Side-chain swaps in a minibinder against a Synchytrium Mrr domain protein

The target is a restriction endonuclease type IV Mrr domain-containing protein from Synchytrium, possibly just one domain of it.

Target sequence: MIRAASILRRQALNAIVEAPSRPLTNLEKGLELELATIQVFSQLGFHLRHVGGANDKGVDLRGTWNIQPPPSQPPHVNVIIQCKNEASSIGPKSIREFEGTLSKETGLTLGLFVSSRGLTKKSMQAIHASTLPIGFATLILNNSSSQTLLKELQFNHAAQRKVMPSNIVLAPRYIQASDGSWTRQVVIVAV

Starting binder sequence: DDEFDDLDLSFEEYLEIMYEALSQMRNKYSEEIEGMSDDEQRELYREIARELMRAEAEAQKAQ

The two are predicted to dock like this:
Amino acid sequence: MIRAASILRRQALNAIVEAPSRPLTNLEKGLELELATIQVFSQLGFHLRHVGGANDKGVDLRGTWNIQPPPSQPPHVNVIIQCKNEASSIGPKSIREFEGTLSKETGLTLGLFVSSRGLTKKSMQAIHASTLPIGFATLILNNSSSQTLLKELQFNHAAQRKVMPSNIVLAPRYIQASDGSWTRQVVIVAV
Amino acid sequence: DDEFDDLDLSFEEYLEIMYEALSQMRNKYSEEIEGMSDDEQRELYREIARELMRAEAEAQKAQ
């Protein structure tokens, strides 16, 4: 069904960009954040895919972060990601559960916790207290312009020491939206 | 399942298929979704994605 698949791809992109006629279910909201994470983080050198099945509990996305030169260099960093698209900020219980999941990974693995509403102060404290390499991000999903914004991306001390190359930093970039307001974007800068 | 690893898709094509799967879940299965748990909805999403990838594999064989 070659033509149907091609037509449906274009229609799906337009439908996702345009506001839906009914509220999204909780699962649909979760999938929307997962897809936005895959798309936004690809611009930062991540290569991510959905993971499926009951055996991947506590992990929504897996992949690698390629912030290194070609293969003659050290291996890519493995990544696991949990996404939470909830109406309120994420509490520390979710962080402790994710830390438990991350502790079972072999090799150098970065854990990322991605939310649509950000983290509570206690959640941020739990990430910073962890000896495991963990980062967190906030993505703002915008139905009206379809522009997903990476509002925040931070790494704990373990992640900064074990994962992040010393020759890059994360920096803010401020962009003026068409309505005159300013938005914050995170970019990777070589130093 | 990794049955799709052999499919010759660019990252952009992969992402288009996965967005299309979400769109179909929302638009073609709206009434069915009302009776589904989160796990059932995720399995529906995966099945739609599998169907779209099978269609793409057939298209690549036909050139």

All structures and binding effects described here are computed predictions, and none has been measured.

1. The first mutant combines Y19→E and Q24→I in the binder. Y19 rests against target L35 and hydrogen-bonds to target Q39, while Q24 has no lasting contact. The mutant is a poorer predicted binder, so the starting design remains the baseline. E19 only grazes those two target residues, and I24 makes no stable contact. A carboxylate may be a poor neighbor for leucine, though the two swaps are not tested separately.

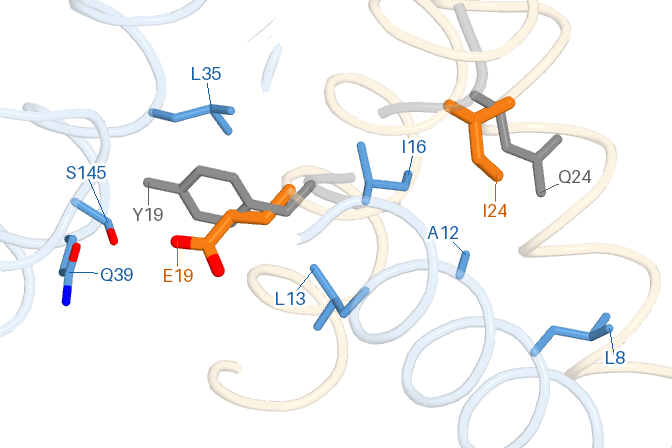
Y19→E and Q24→I with target residues including I16, L35 and Q39, showing old side chains in gray, new ones in orange and the target's residues in blue. Here and below, any dashes link polar atoms that lie close in one sampled model; only those that persist from model to model count as bonds in the text.

2. Q41→H replaces a glutamine that hydrogen-bonds to target T25 and lies against target T25 and L27. The swap is predicted to weaken binding and is dropped. Histidine still touches both residues but bonds to target E28 instead, and binder D38 loses contact with target L27. The rigid ring probably fits this corner less well than a flexible amide.

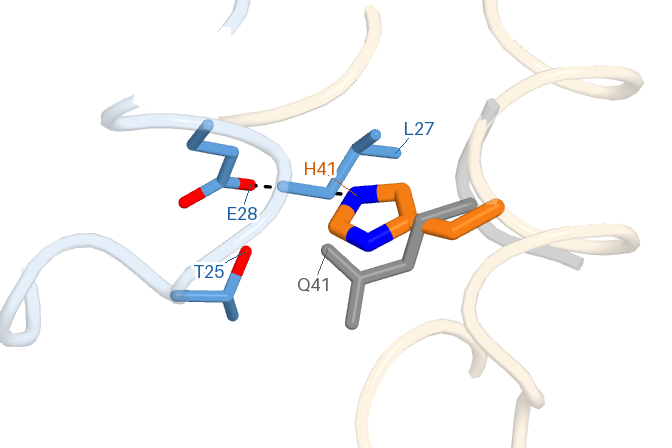
Q41→H beside target T25, L27 and E28.

3. D5→Y changes a residue in the binder's first helix that has no steady contact with the target. It is expected to enhance affinity, and this mutant becomes the baseline. The binder repositions, with Y5 lying against target R49. Aromatic rings pair well with arginine's flat, charged end, which may explain the gain, although the repositioning could also contribute.

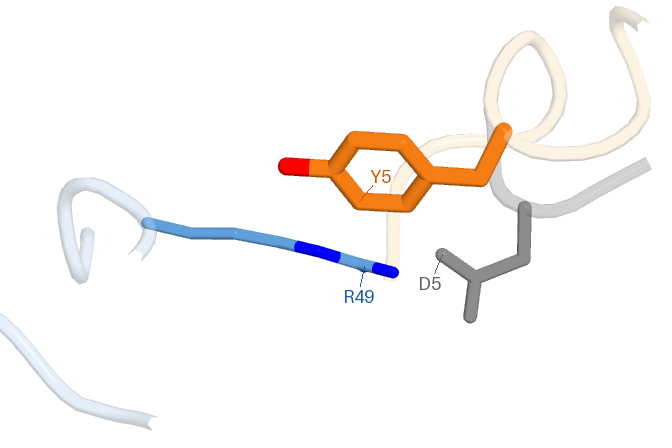
D5→Y beside target R49.

4. Q41→N shortens the side chain that bonds to target T25, and Y45→A removes a ring that contacts target L31 and H50 and hydrogen-bonds to the latter. The result is a much poorer predicted binder, and the baseline stands. The complex can no longer be modelled reliably, so there are no new contacts to read. Shrinking two interface residues plausibly leaves a gap, but their individual shares are unknown.

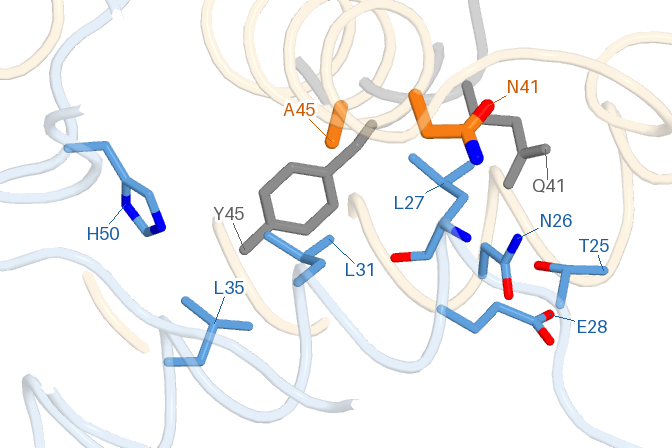
Q41→N and Y45→A with target T25, L27, L31 and H50.

5. N27→D and K28→R alter a residue that brushes target I16 and A19 and another with no regular target contact. The pair is predicted to be neutral and is not kept. Neither new side chain engages the target, so both positions appear peripheral, even though the binding position moves.

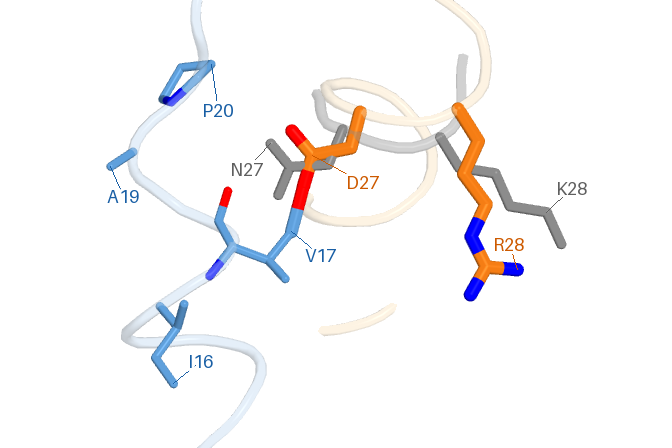
N27→D and K28→R near target I16, V17, A19 and P20.

6. L15→W and S30→W introduce two large rings. L15 sits against target I38 and Q39, and S30 hydrogen-bonds to target R22. Predicted affinity hardly changes, and the baseline stays. In a shifted complex, W15 keeps the leucine's contacts and bonds to the backbone of target L35, while W30 meets target A19 and P20. These gains may be offset by the loss of the serine's bond and of binder Y19's bond to target Q39.

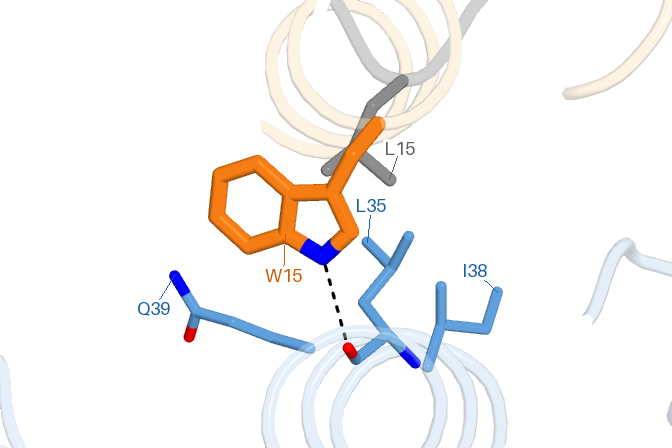
L15→W beside target L35, I38 and Q39.

7. M25→W enlarges a residue touching target E28, and N27→S trims one that skims target I16 and A19. Together they are expected to hurt binding and are discarded. W25 reaches target L27 as well as E28, and S27 has no stable partner. Despite some gains nearby, binder R26, S30 and D38 lose contacts with target L24, R22 and L27, respectively. The bulky ring may be disturbing its neighbors.

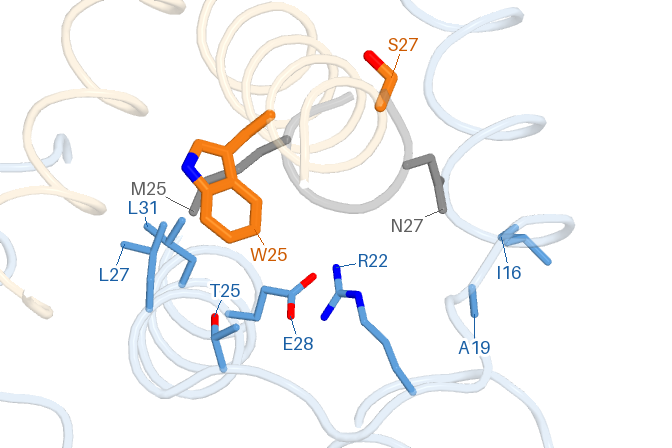
M25→W and N27→S with target I16, A19, R22, L27 and E28.

8. E13→T changes a residue with no consistent target contact, while L22→P replaces a leucine nestled against target L31 and L35. The mutant is predicted to be strongly deleterious and is set aside. T13 remains unengaged, P22 scarcely reaches either leucine, and the binder shifts. Proline is the likelier cause, since it gives up hydrophobic contact and lacks the backbone NH needed in the middle of a helix.

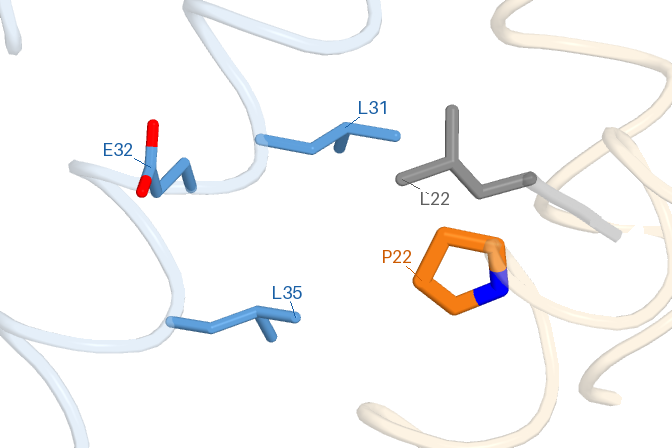
L22→P beside target L31, E32 and L35.

9. S23→L and Q60→V add hydrophobic side chains where S23 just brushes target I16 and Q60 holds no contact. They are expected to neither help nor hurt binding, so the baseline is unchanged. L23 settles against target A15 and I16, and V60 stays unengaged. Extra nonpolar contact at this edge seems to be worth little.

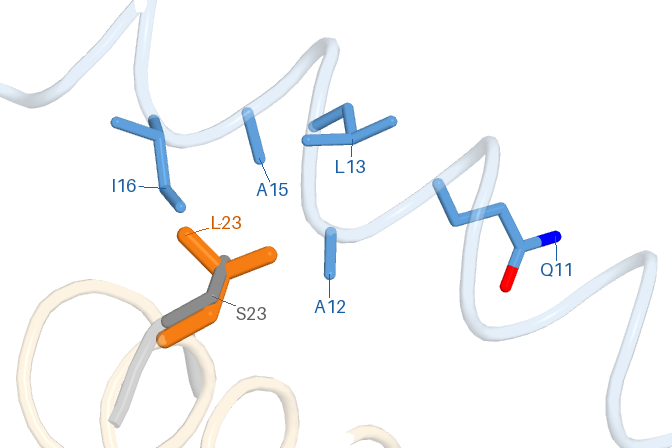
S23→L near target A12, A15 and I16.

10. Y19→Q replaces the tyrosine that touches target L35 and bonds to target Q39, and R46→L replaces an arginine lightly touching target V51 and G52. This mutant is a better predicted binder and becomes the baseline. Q19 keeps the L35 contact that glutamate largely lost in mutant 1, while L46 makes only glancing contacts. As the binder resettles, its R42 bonds to the backbones of target V51 and D60, and its Y14 gains a bond to target H50 as its Y45 loses one. This rearrangement may explain the gain, which cannot be assigned to either swap alone.

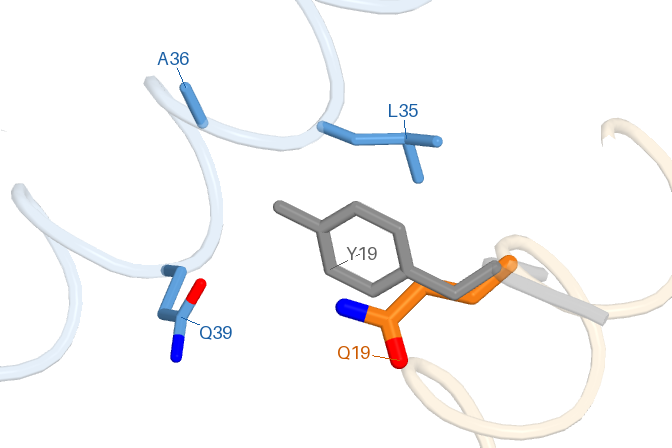
Y19→Q beside target L35, A36 and Q39.

11. F11→H changes a ring lying against target I38 and S42, and D38→L changes a residue touching target L27. The predicted effect is neutral, and neither swap is kept. H11 contacts target S42 and H47, and L38 still meets target L27. Elsewhere, binder L9 gains a backbone bond to target R49 and binder Y14 adds contact with target I38 and H50. Binder S30 and Q41 lose their hydrogen bonds to the target, so gains and losses may cancel.

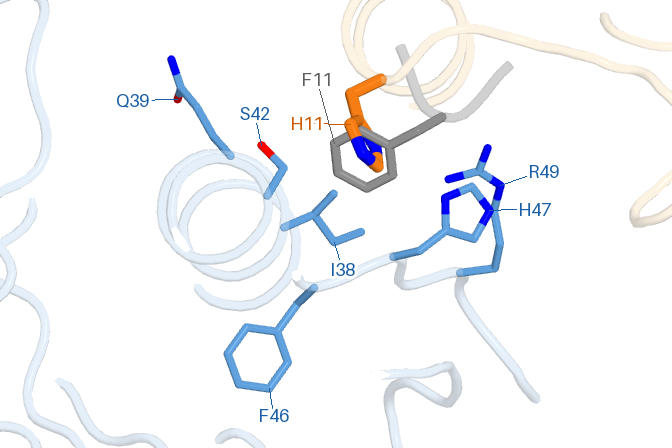
F11→H near target I38, S42, H47 and R49.

12. M25→I is paired with R42→L. M25 now only skims target R22, L27, E28 and L31. R42 lies against target L27, forms salt bridges with target E34 and D60, and bonds to the backbones of target V51 and D60. The pair is expected to reduce affinity sharply, and the baseline holds. I25 touches target E28, but L42 retains only a faint contact with target L27. The binder shifts, and its Y14, Q19 and D38 also lose contacts. Leucine can replace none of arginine's polar bonds, making it the likelier cause, though position 25 may contribute.

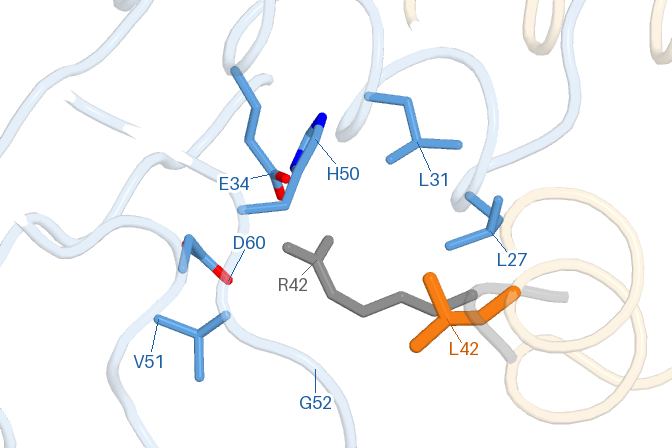
R42→L with target L27, E34, V51 and D60.

13. F11→N removes the ring against target I38 and S42, while Y45→F removes the hydroxyl from a ring resting on target L31 and H50. The combination is predicted to strengthen binding and becomes the baseline. N11 touches target S42 and hydrogen-bonds to target R49. F45 keeps both ring contacts, and the hydroxyl had already lost its bond in mutant 10. The binder shifts, and its L9 and Y14 gain the same contacts as in mutant 11, this time with the S30 and Q41 bonds intact. That may account for the benefit, but neither swap is isolated.

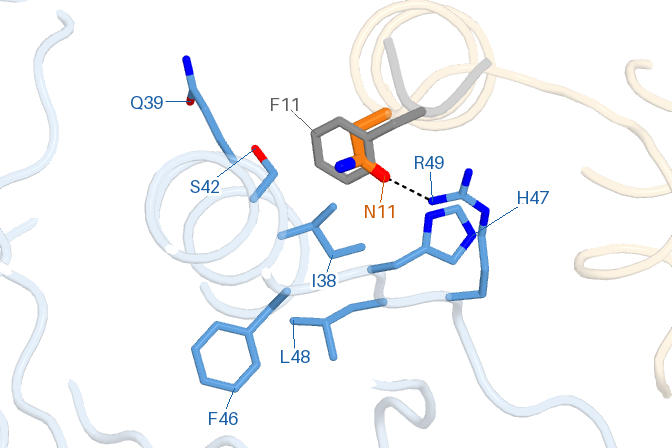
F11→N near target I38, S42, H47 and R49.

14. L15→T shrinks a residue contacting target L35, I38 and Q39, and it comes with R26→M. R26 touches target L24, forms a salt bridge with target E28, and bonds to the backbone of target R22, close to that residue's own positive charge. Predicted binding is about the same, and the baseline remains. T15 touches only target Q39, while M26 spreads across target P20, L24, E28 and E32. Broader contact and relief of charge repulsion may compensate for what is lost.

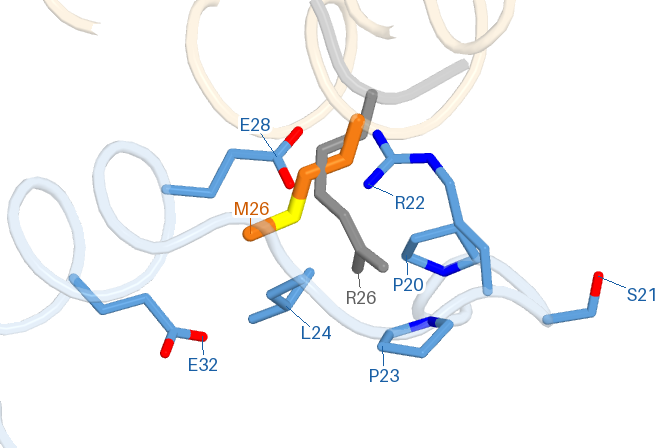
R26→M with target P20, R22, L24, E28 and E32.

15. N27→H alters a position with no steady target contact in the current baseline. It is predicted to be neutral and is not adopted. H27 reaches target E18, but a lone contact at the rim apparently adds little.

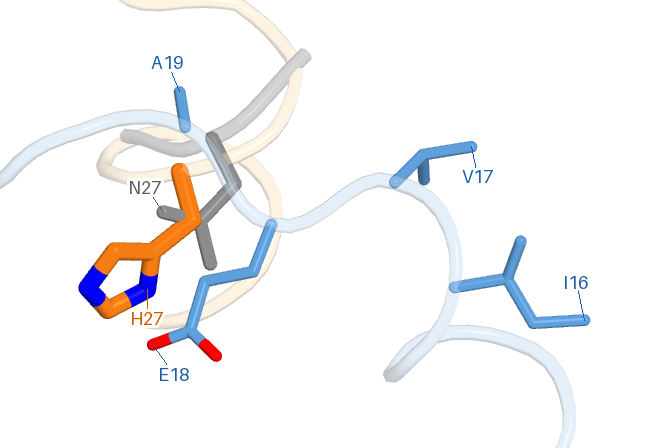
N27→H near target I16, V17, E18 and A19.

16. N11→A removes the amide bonded to target R49, and R26→Q removes the charge between target R22 and E28. The mutant is a comparable predicted binder, so the baseline stays. A11 barely reaches target S42, while Q26 touches target P20, R22 and L24 and hydrogen-bonds to target R22. Either N11's bond is dispensable or the glutamine makes up for it.

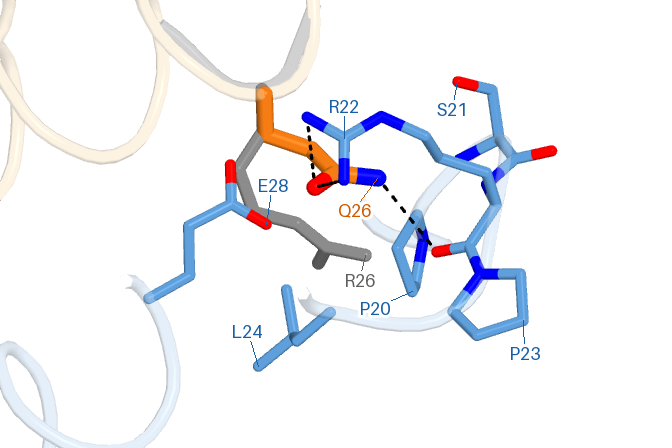
R26→Q with target P20, R22, L24 and E28.

17. D1→G and Y5→A pare back the binder's N-terminal end. D1 grazes target G52, and Y5 by now has no lasting contact. The swaps are expected to leave affinity unchanged and are not kept. Neither new residue engages the target. The advantage of tyrosine in mutant 3 seems to have depended on the earlier binding position.

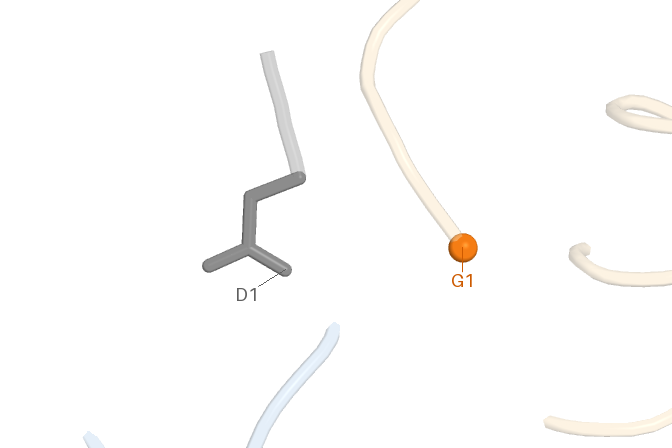
D1→G, with the old binder overlaid on the new pose and no target residue near enough to draw.

18. D1→Y replaces the residue skimming target G52, and R26→W replaces the arginine that contacts target R22, L24 and E28. The pair is predicted to be neutral, and the baseline is retained. Y1 finds no stable partner. In a shifted complex, W26 covers target A19, P20, R22 and L24, and its backbone bonds to target R22. As with methionine and glutamine, new loop contacts seem to stand in for the salt bridge.

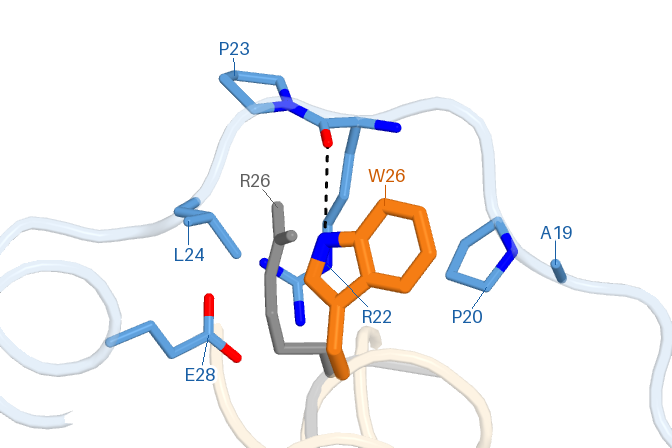
R26→W with target A19, P20, R22, L24 and E28, the old binder overlaid on the new pose.

The best design is mutant 13, which carries D5→Y, F11→N, Y19→Q, Y45→F and R46→L. It is a much better predicted binder than the starting design, and its interface is modelled with confidence.

Final binder sequence: DDEFYDLDLSNEEYLEIMQEALSQMRNKYSEEIEGMSDDEQRELFLEIARELMRAEAEAQKAQ

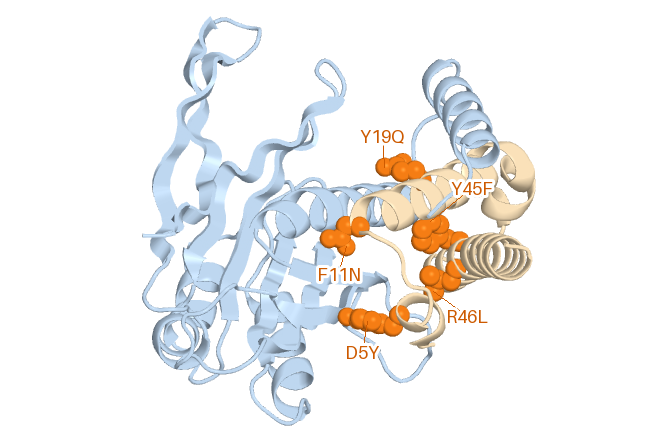
The final complex, with the target in pale blue, the binder in pale orange and side chains that differ from the start as orange spheres.

Against this target, the predictions favor a nonpolar center with well-placed polar bonds around it. Binder L22 and an aromatic ring at 45 cover target L31, and that ring joins binder Y14 and M18 around target H50. Binder L15 covers target L35 and I38, though tryptophan and threonine are tolerated there in paired swaps. Binder 42 appears to need arginine to engage target E34, D60 and the V51 backbone. At binder 41, glutamine is preferred beside target T25 and L27. The best design also bonds to target R49 through N11 and the L9 backbone, and has an uncharged amide at 19. Binder positions 1, 11, 26 and 27 accept varied side chains.

The predictions argue against proline at binder 22, histidine at 41, leucine at 42 and shrinking 41 and 45 together. Glutamate at 19 and tryptophan or isoleucine at 25 are also suspect, although each appears only alongside a second swap. Added contacts at the rim bring little predicted gain, so the central packing and the bonds around R42 are the features to preserve first.